The target was ribosomal protein S18 acetylase RimI from Ruminococcus.

Target sequence: MDITITPVTAENAEIAGRIIYDAWGETYRGLMPDDVLDGRSLERCVGRARENCGNYRLAFADGEAAGTVAVLPQAREFCTHADSGEIVALYVLKRFQRQGVGKALVKAAADALGRDKITLFVLKGNDNAAWFYKAMGFEFTGKELCENGMTDLEMIYFKRKK

Starting nanobody (numbered sequentially, not by an antibody scheme): EVQLVESGGGLVQAGGSLRLSCAASGRTSSIGSMGWFRQAPGKERTFVARINWRDGSTYYADSVKGRFTISRDNAKNTVYLQMNSLKPEDTAIYYCAAVDSSDRHEPNEYWGQGTQVTVSS

Modelled complex:
Amino acid sequence: MDITITPVTAENAEIAGRIIYDAWGETYRGLMPDDVLDGRSLERCVGRARENCGNYRLAFADGEAAGTVAVLPQAREFCTHADSGEIVALYVLKRFQRQGVGKALVKAAADALGRDKITLFVLKGNDNAAWFYKAMGFEFTGKELCENGMTDLEMIYFKRKK
Amino acid sequence: EVQLVESGGGLVQAGGSLRLSCAASGRTSSIGSMGWFRQAPGKERTFVARINWRDGSTYYADSVKGRFTISRDNAKNTVYLQMNSLKPEDTAIYYCAAVDSSDRHEPNEYWGQGTQVTVSS
Repeated sequence: MDITITPVTAENAEIAGRIIYDAWGETYRGLMPDDVLDGRSLERCVGRARENCGNYRLAFADGEAAGTVAVLPQAREFCTHADSGEIVALYVLKRFQRQGVGKALVKAAADALGRDKITLFVLKGNDNAAWFYKAMGFEFTGKELCENGMTDLEMIYFKRKK
Repeated sequence: EVQLVESGGGLVQAGGSLRLSCAASGRTSSIGSMGWFRQAPGKERTFVARINWRDGSTYYADSVKGRFTISRDNAKNTVYLQMNSLKPEDTAIYYCAAVDSSDRHEPNEYWGQGTQVTVSS
């Protein structure tokens, strides 16, 4: 399988937005309240990707769009490590999972951030994502954010010094 | 929904000072942090400084620590970057950024247009 990573631009942002929209439906049914899931729109997902396209990367597997990652160059104010970048979304369409796309997207995010530390949150109950990030070298910080029946678990990656 | 406008850039000799301003307008009530990034010609955009909008705490890149100071005026929704002891390596387009974190899973990121800072020897 040939995996390529490309920047998101205004011209291809619809692809990233569609992936995020579809992947939420595939991933979070049963883990998030239905009204949260049902309140999402494709238009908003696409609009966010277009407006912030420099923070997004797309993965293509054999020429097909397979996944996307979105970052914040500076981790949000409530994150434990002030000196980190943040992955805010990483999704691989179900048909492309377990084929290296997720790993390629993590690497692309790390390269785009250029930071020694990377923060992310995993929804409690999303055990596959937690396992995936642990395999990539992320560790739980012990911080939890609880709101609206959802608990997000903070994880951190420390770039190994050479 | 949030607009950011930088000002204060210009040409300055090494050792000089400049003060950048970034005014936020629009739906600013949910902004959690604001900060500065810079992009030198042919290079990636890099972090400079951040201020937490709730508690005022600050963080700086190692390359600017001790020389640059970020501060805020919450009444004006404005953040400042005081740049002292400027070096030619500080030459870049400086971008203001704000993060609205009211939705933990779908944050909004806003960027200004950038202001040029040129430091000559």

All structures and binding changes here were predicted by computation, not observed at the bench.

The first mutant carried R104W in CDR3, and the result was a large drop in predicted binding. The arginine had formed salt bridges with target E147 and D152 and hydrogen bonds to the backbone of target L145 and M150. The mutant could not be placed reliably, so its contacts were unknown, but a rigid, neutral indole was presumably a poor substitute for a flexible cation beside those acids. The starting design remained the baseline.

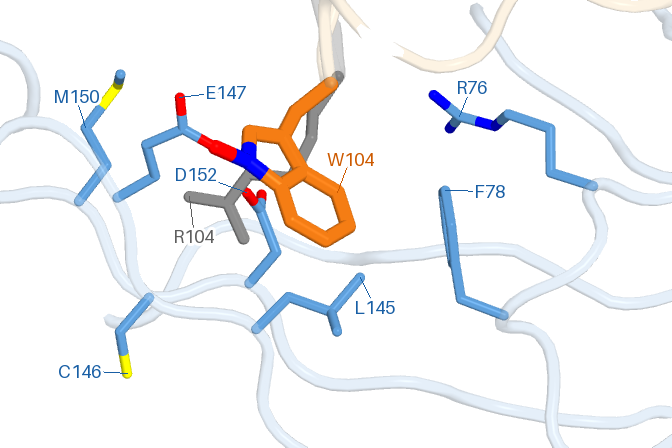
R104W near target L145, E147, M150 and D152, with the old side chain in gray, the new one in orange and target residues in blue. Only one of the repeated predictions is pictured each time, with dashes for its possible hydrogen bonds; a bond that most other predictions lack is treated as absent in the text.

S33A/R50Y was predicted to underperform the baseline. In CDR1, S33 had only grazed target E77, while R50 in CDR2 had rested against target Q74 and hydrogen-bonded to the A75 backbone. No dependable binding mode emerged for the mutant, and the loss could not be assigned to either substitution.

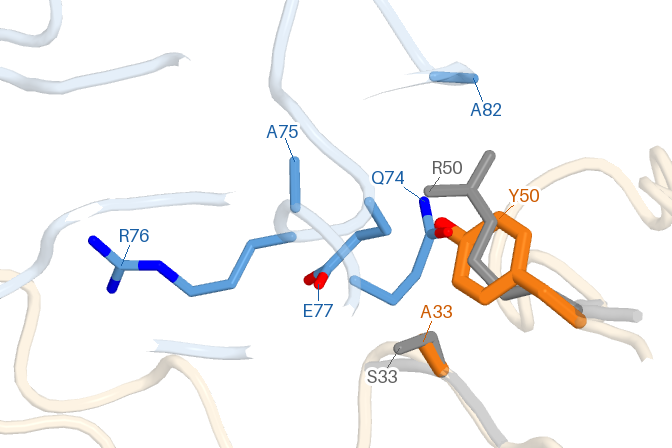
R50Y and S33A beside target Q74, A75, R76 and E77.

The S33A/P107I mutant, modelled with the target, appeared to be a weaker binder. P107 in CDR3 had sat against target R76 and V88. Isoleucine is also nonpolar but lacks the ring that restrains the backbone, so the loop may have loosened. That remained a guess, since the new geometry was uncertain and S33 had changed too.

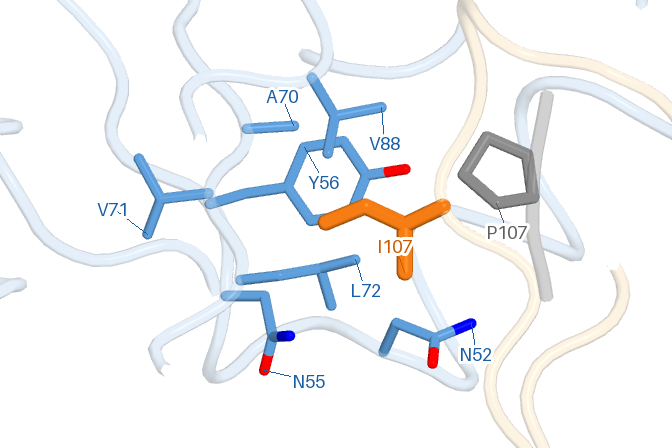
P107I among target N52, Y56, L72 and V88.

R50G was made on its own, and predicted binding declined. Glycine left no side chain to reach target Q74 or the A75 backbone, and it could also have made CDR2 floppier. Without a trustworthy model of the complex, the two explanations could not be separated.

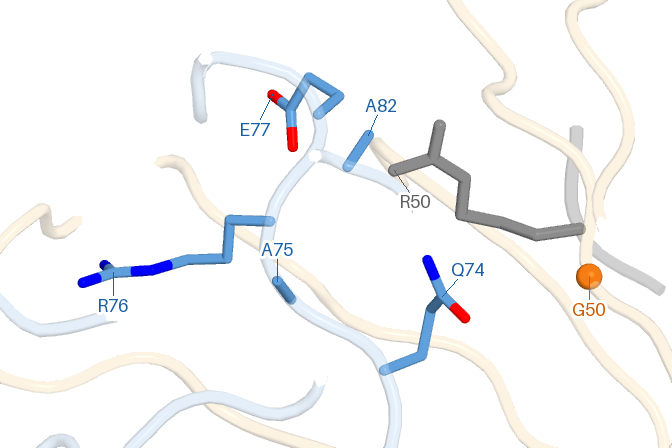
R50G facing target Q74, A75, R76 and E77.

Y59R, also in CDR2, fell short of the baseline in the prediction. The tyrosine had lain against target A82, and where the arginine went was unclear. An aromatic ring plausibly covered that small nonpolar side chain better than a charged group could.

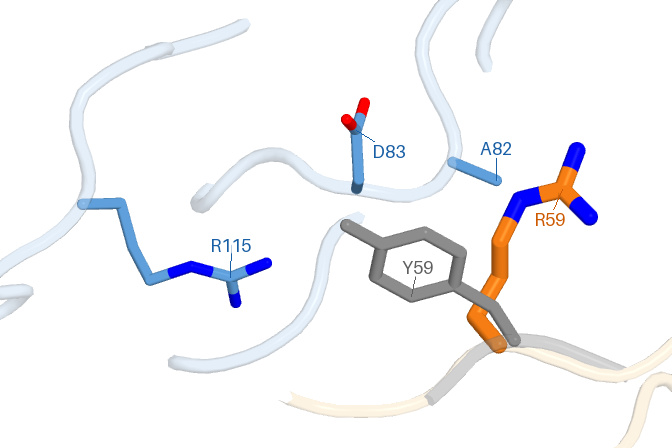
Y59R with target A82, D83 and R115.

With V99Y/S101D in CDR3, the modelled nanobody looked like a much weaker binder. V99 had touched target R76, and S101 had hydrogen-bonded to target E77. The mutant had no convincing placement. Tyrosine may have been too bulky, and aspartate may have been repelled by E77, but neither substitution was tested alone.

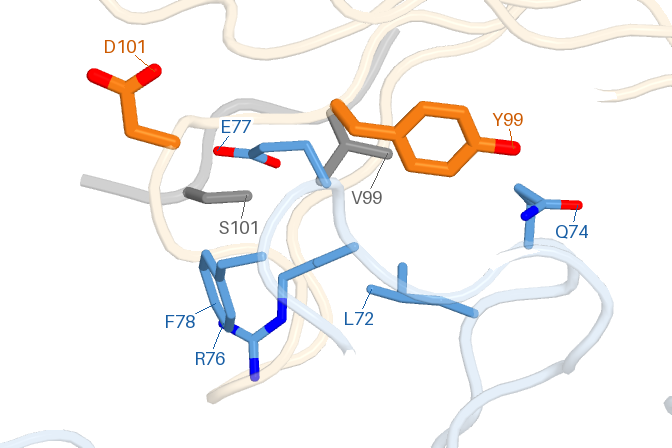
V99Y and S101D laid onto the earlier design's pose, near target L72, R76, E77 and F78.

R104L/E109L changed both CDR3 positions to leucine, and predicted binding improved greatly. L104 gave up the salt bridges to target E147 and D152, kept its backbone hydrogen bond to R76, and settled against F78, F121, L145 and D152. L109 retained the glutamate's backbone hydrogen bond to target N52 and its contact with target L72, and now also leaned on that asparagine.

Elsewhere, binder S33 gained contact with target E77 and binder Y59 with target Q74, while binder R50 let go of target Q74 and A75. Both leucines had nonpolar neighbours, so this comparison alone could not credit either. The double mutant became the baseline.

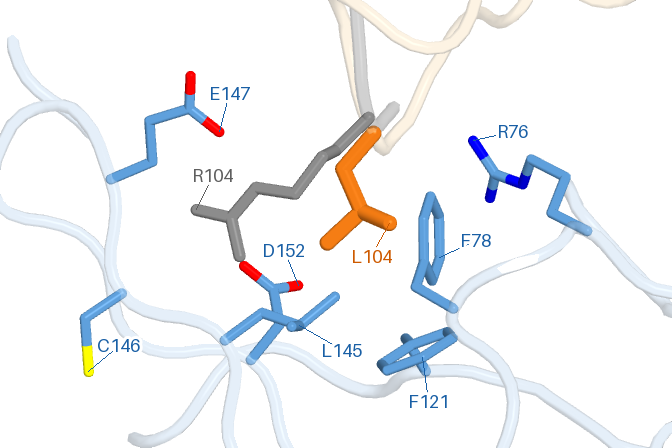
R104L among target F78, F121, L145, E147 and D152.

G32Q/Y59G was predicted to trail the new baseline by a wide margin. G32 in CDR1 had been at the fringe of target E77, whereas Y59 had spread across target Q74, A82 and D83. Losing the ring was a plausible cost, but glutamine could also have disturbed CDR1. The mutant complex was too uncertain to show which mattered.

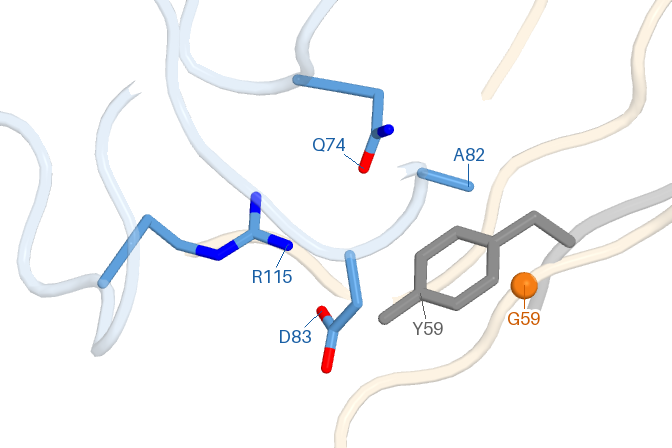
Y59G opposite target Q74, A82, D83 and R115.

The CDR3 mutant H105E came out of the modelling as a weaker binder. Histidine had nestled against target W24 and M32 while hydrogen-bonding to D152. Glutamate kept the nonpolar contacts but replaced that bond with a negative charge close to the aspartate, making repulsion the likely problem. Binder L104 also lost touch with target F121.

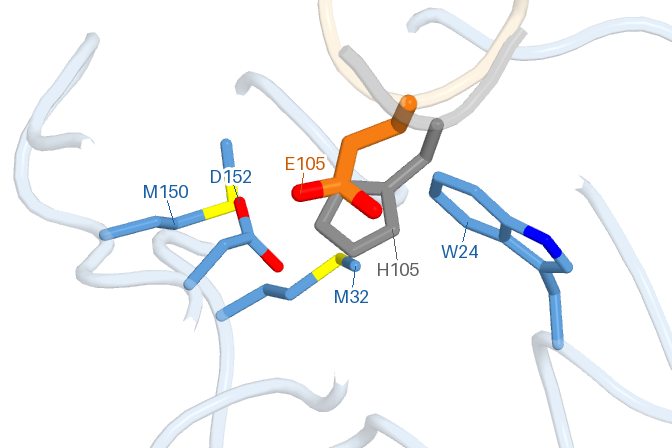
H105E beside target W24, M32, M150 and D152.

H105N/P107Y was introduced next, and computed binding fell sharply. N105 still reached target W24 but no longer M32 or D152. Y107 lost the proline's contact with target R76, kept V88, and added contacts with R48 and L72, a hydrogen bond to Y56 and a backbone hydrogen bond to R48.

Meanwhile, binder E106 lost its packing against target R48, binder N108 lost its hydrogen bond to the same arginine, and binder Y59 came away from target Q74. The tyrosine's new contacts evidently did not offset the combined losses, though each substitution's share was unknown.

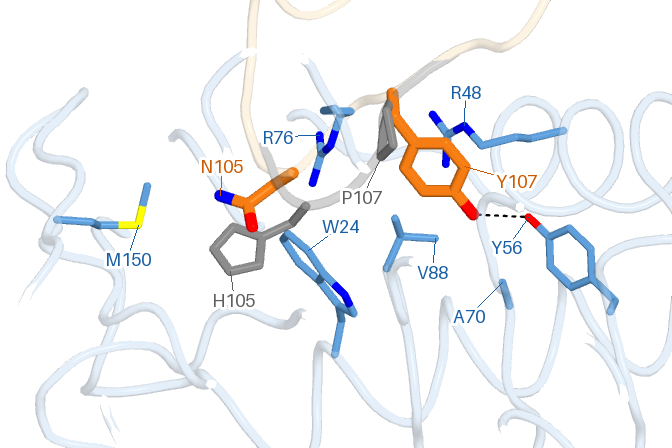
H105N and P107Y amid target W24, R48, Y56, R76 and V88.

Y59R/D103N performed far below the baseline in the prediction. R59 held on to target A82 but lost the tyrosine's contacts with Q74 and D83. Position 103 in CDR3 only brushed target R76 before and after, and binder H105 slipped off target M32. The result agreed with the earlier Y59R loss, but the baseline had since changed, so the larger drop could not be pinned on D103N.

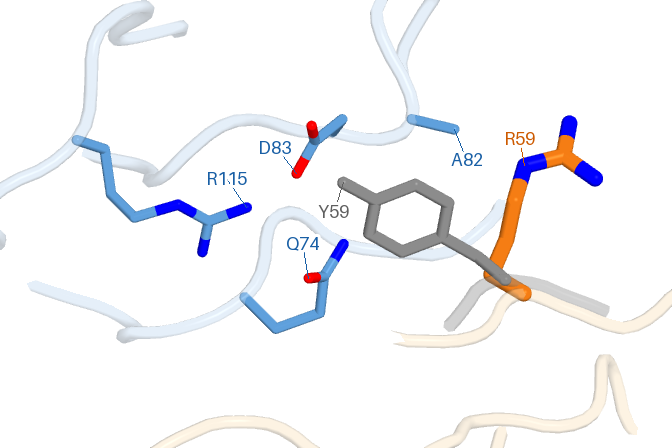
Y59R alongside target Q74, A82, D83 and R115.

The reversion L104R, modelled in the complex, appeared to bind more strongly than the baseline. Arginine gave up the leucine's contacts with target F78 and F121, but recovered the salt bridges to E147 and D152 and the hydrogen bonds to the L145 and M150 backbone. Binder H105 also gained contact with target M150, and binder N108 with target R48.

This mutant became the baseline, differing from the start only by E109L. That isolated E109L as the source of the earlier gain, probably because leucine suited the nonpolar surface of target L72 better than a carboxylate did. R104L had been a cost hidden inside a successful pair.

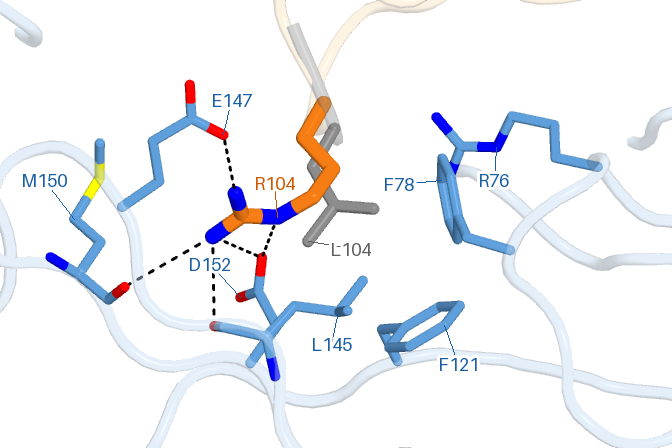
L104R surrounded by target F78, F121, L145, E147, M150 and D152.

The binder's own N52, in CDR2, was then changed by N52T, and predicted binding dropped. Both side chains touched target E77, so the local contact did not explain the result. The branched threonine may have shifted its surroundings: binder S33 lost target E77, binder Y59 lost target Q74, and binder R104 lost its bond to the target M150 backbone, although binder W111 picked up target P73.

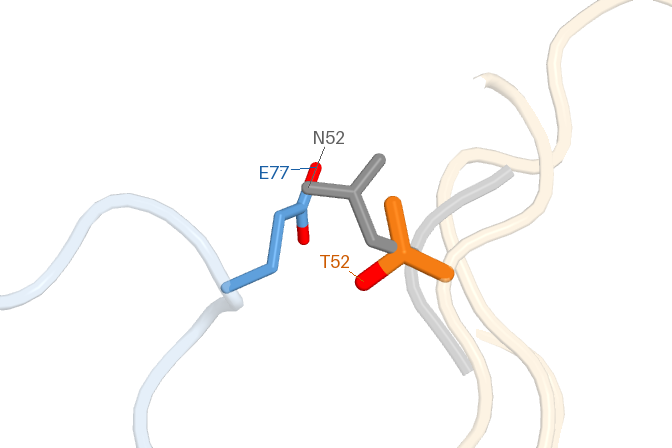
Binder N52T next to target E77.

H105R was predicted to perform about like the baseline and was not kept. Arginine preserved the contacts with target W24, M32 and M150, and formed a salt bridge with D152 where histidine had a hydrogen bond. Binder R50 and N108 gained hydrogen bonds to the target R76 backbone and target N52, respectively, while the Y59 contact with target Q74 and the R104 bond to target M150 disappeared. Taken with H105E, this suggested that the site favored a hydrogen-bond donor for D152, with no clear reward for a full positive charge.

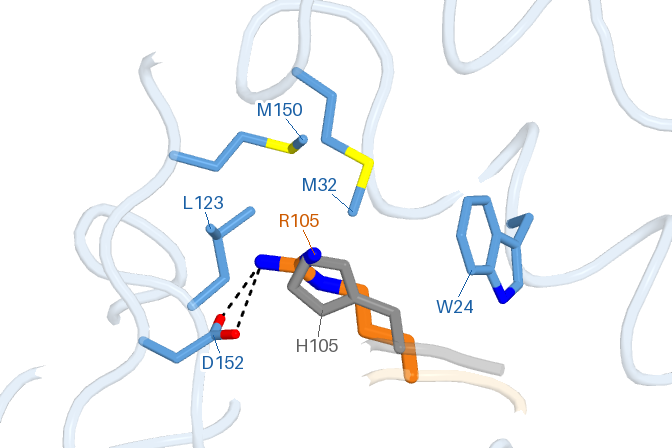
H105R among target W24, M32, L123, M150 and D152.

In the modelled complex, R104T looked like a weaker binder. Threonine kept the backbone hydrogen bond to target R76 and touched F121 and D152, but lost the salt bridges and the bonds to the L145 and M150 backbone. Binder H105 and N108 also lost packing against target M150 and R48, respectively, while binder S101 gained target F78. Like tryptophan and leucine, threonine offered the target's acids no positive charge, the simplest explanation for all three trailing arginine.

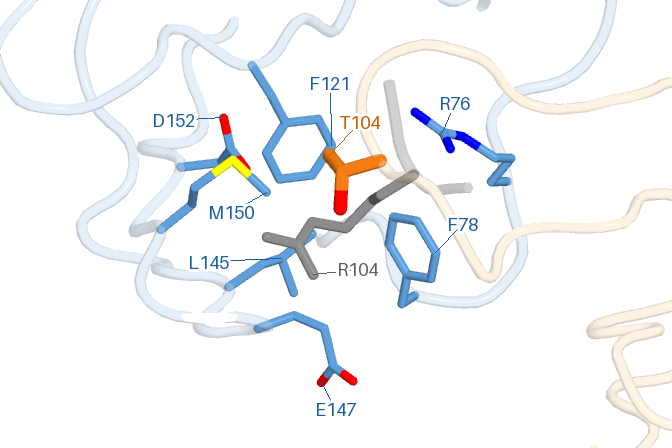
R104T near target R76, F121, L145, E147 and D152.

N108S was made in CDR3, with essentially no change in predicted binding. Asparagine had rested against target R48, and serine hydrogen-bonded to it instead, while binder R104 lost its bond to the target M150 backbone. One small polar residue seemed to serve as well as the other, and the baseline kept N108.

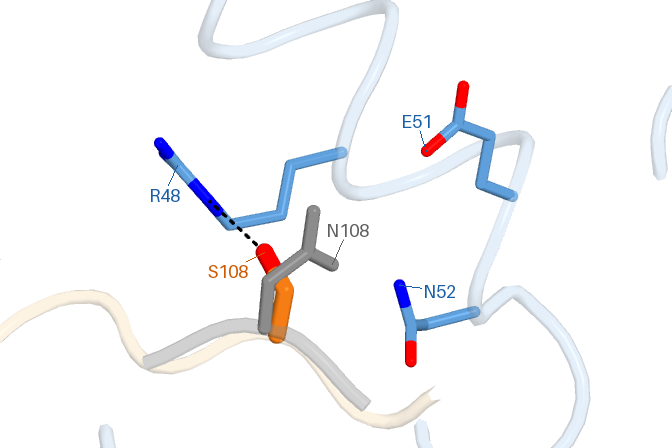
N108S with target R48, E51 and N52.

E106L, in CDR3, outperformed the baseline in the prediction and was kept. Glutamate had lain against target W24 and R48 and formed a salt bridge with the latter. Leucine sacrificed the bridge, retained both contacts and the backbone hydrogen bond to R48, and extended its packing to R44 and C45 on the target helix. Binder S101 gained a hydrogen bond to target R76, and binder N108 gained bonds to target E51 and N52, while binder R104 and H105 both released target M150. Covering the tryptophan and the nonpolar parts of the helix was apparently worth more than the ion pair, perhaps because a partly buried carboxylate is costly to strip of water.

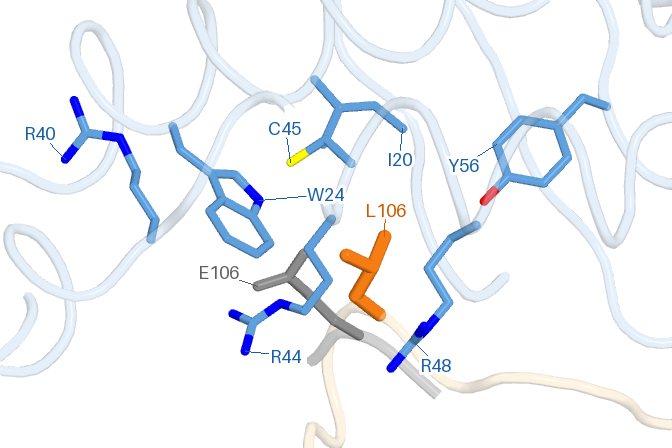
E106L among target I20, W24, R44, C45 and R48.

The best design overall was therefore E106L/E109L, which had a confidently modelled interface and was predicted to bind far better than the starting nanobody.

Final sequence: EVQLVESGGGLVQAGGSLRLSCAASGRTSSIGSMGWFRQAPGKERTFVARINWRDGSTYYADSVKGRFTISRDNAKNTVYLQMNSLKPEDTAIYYCAAVDSSDRHLPNLYWGQGTQVTVSS

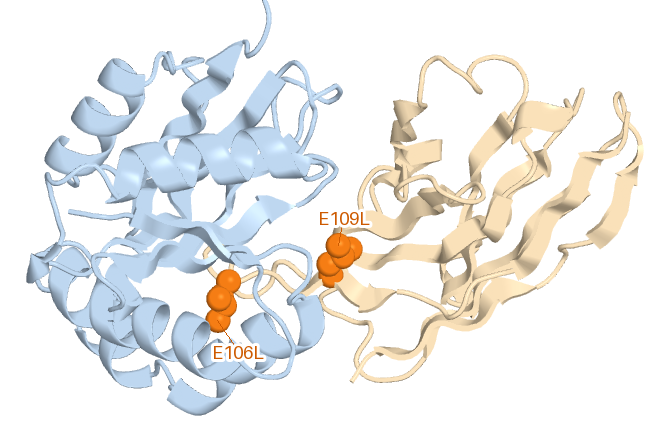
The whole final complex, with the target in pale blue, the binder in pale orange and the changed side chains, L106 and L109, as orange spheres.

Overall, the predictions favored an interface carried mainly by CDR3, with nonpolar side chains at one end of the contact and polar ones at the other. Leucine was preferred to glutamate at binder position 106, against target W24, R44, C45 and R48, and at 109, against target L72 and P73. Position 104 did best as arginine, paired with target E147 and D152. Position 105 accepted histidine or arginine, each able to touch target M32 while donating a hydrogen bond to D152, and 108 accepted asparagine or serine. In CDR2, the predictions favored keeping R50, N52 and the aromatic Y59, which together covered the target surface formed by Q74 to E77, A82 and D83.

They argued against an acid at binder position 105, a neutral residue at 104, glycine at 50, threonine at 52 and arginine at 59. Substitutions at binder G32, S33, V99, S101, D103 and P107 appeared only in pairs that lost, so leaving those alone was the cautious reading, without proof that each was needed. Salt bridges had to be judged site by site: the predictions rewarded keeping those made by R104 and trading the one made by E106 for nonpolar packing.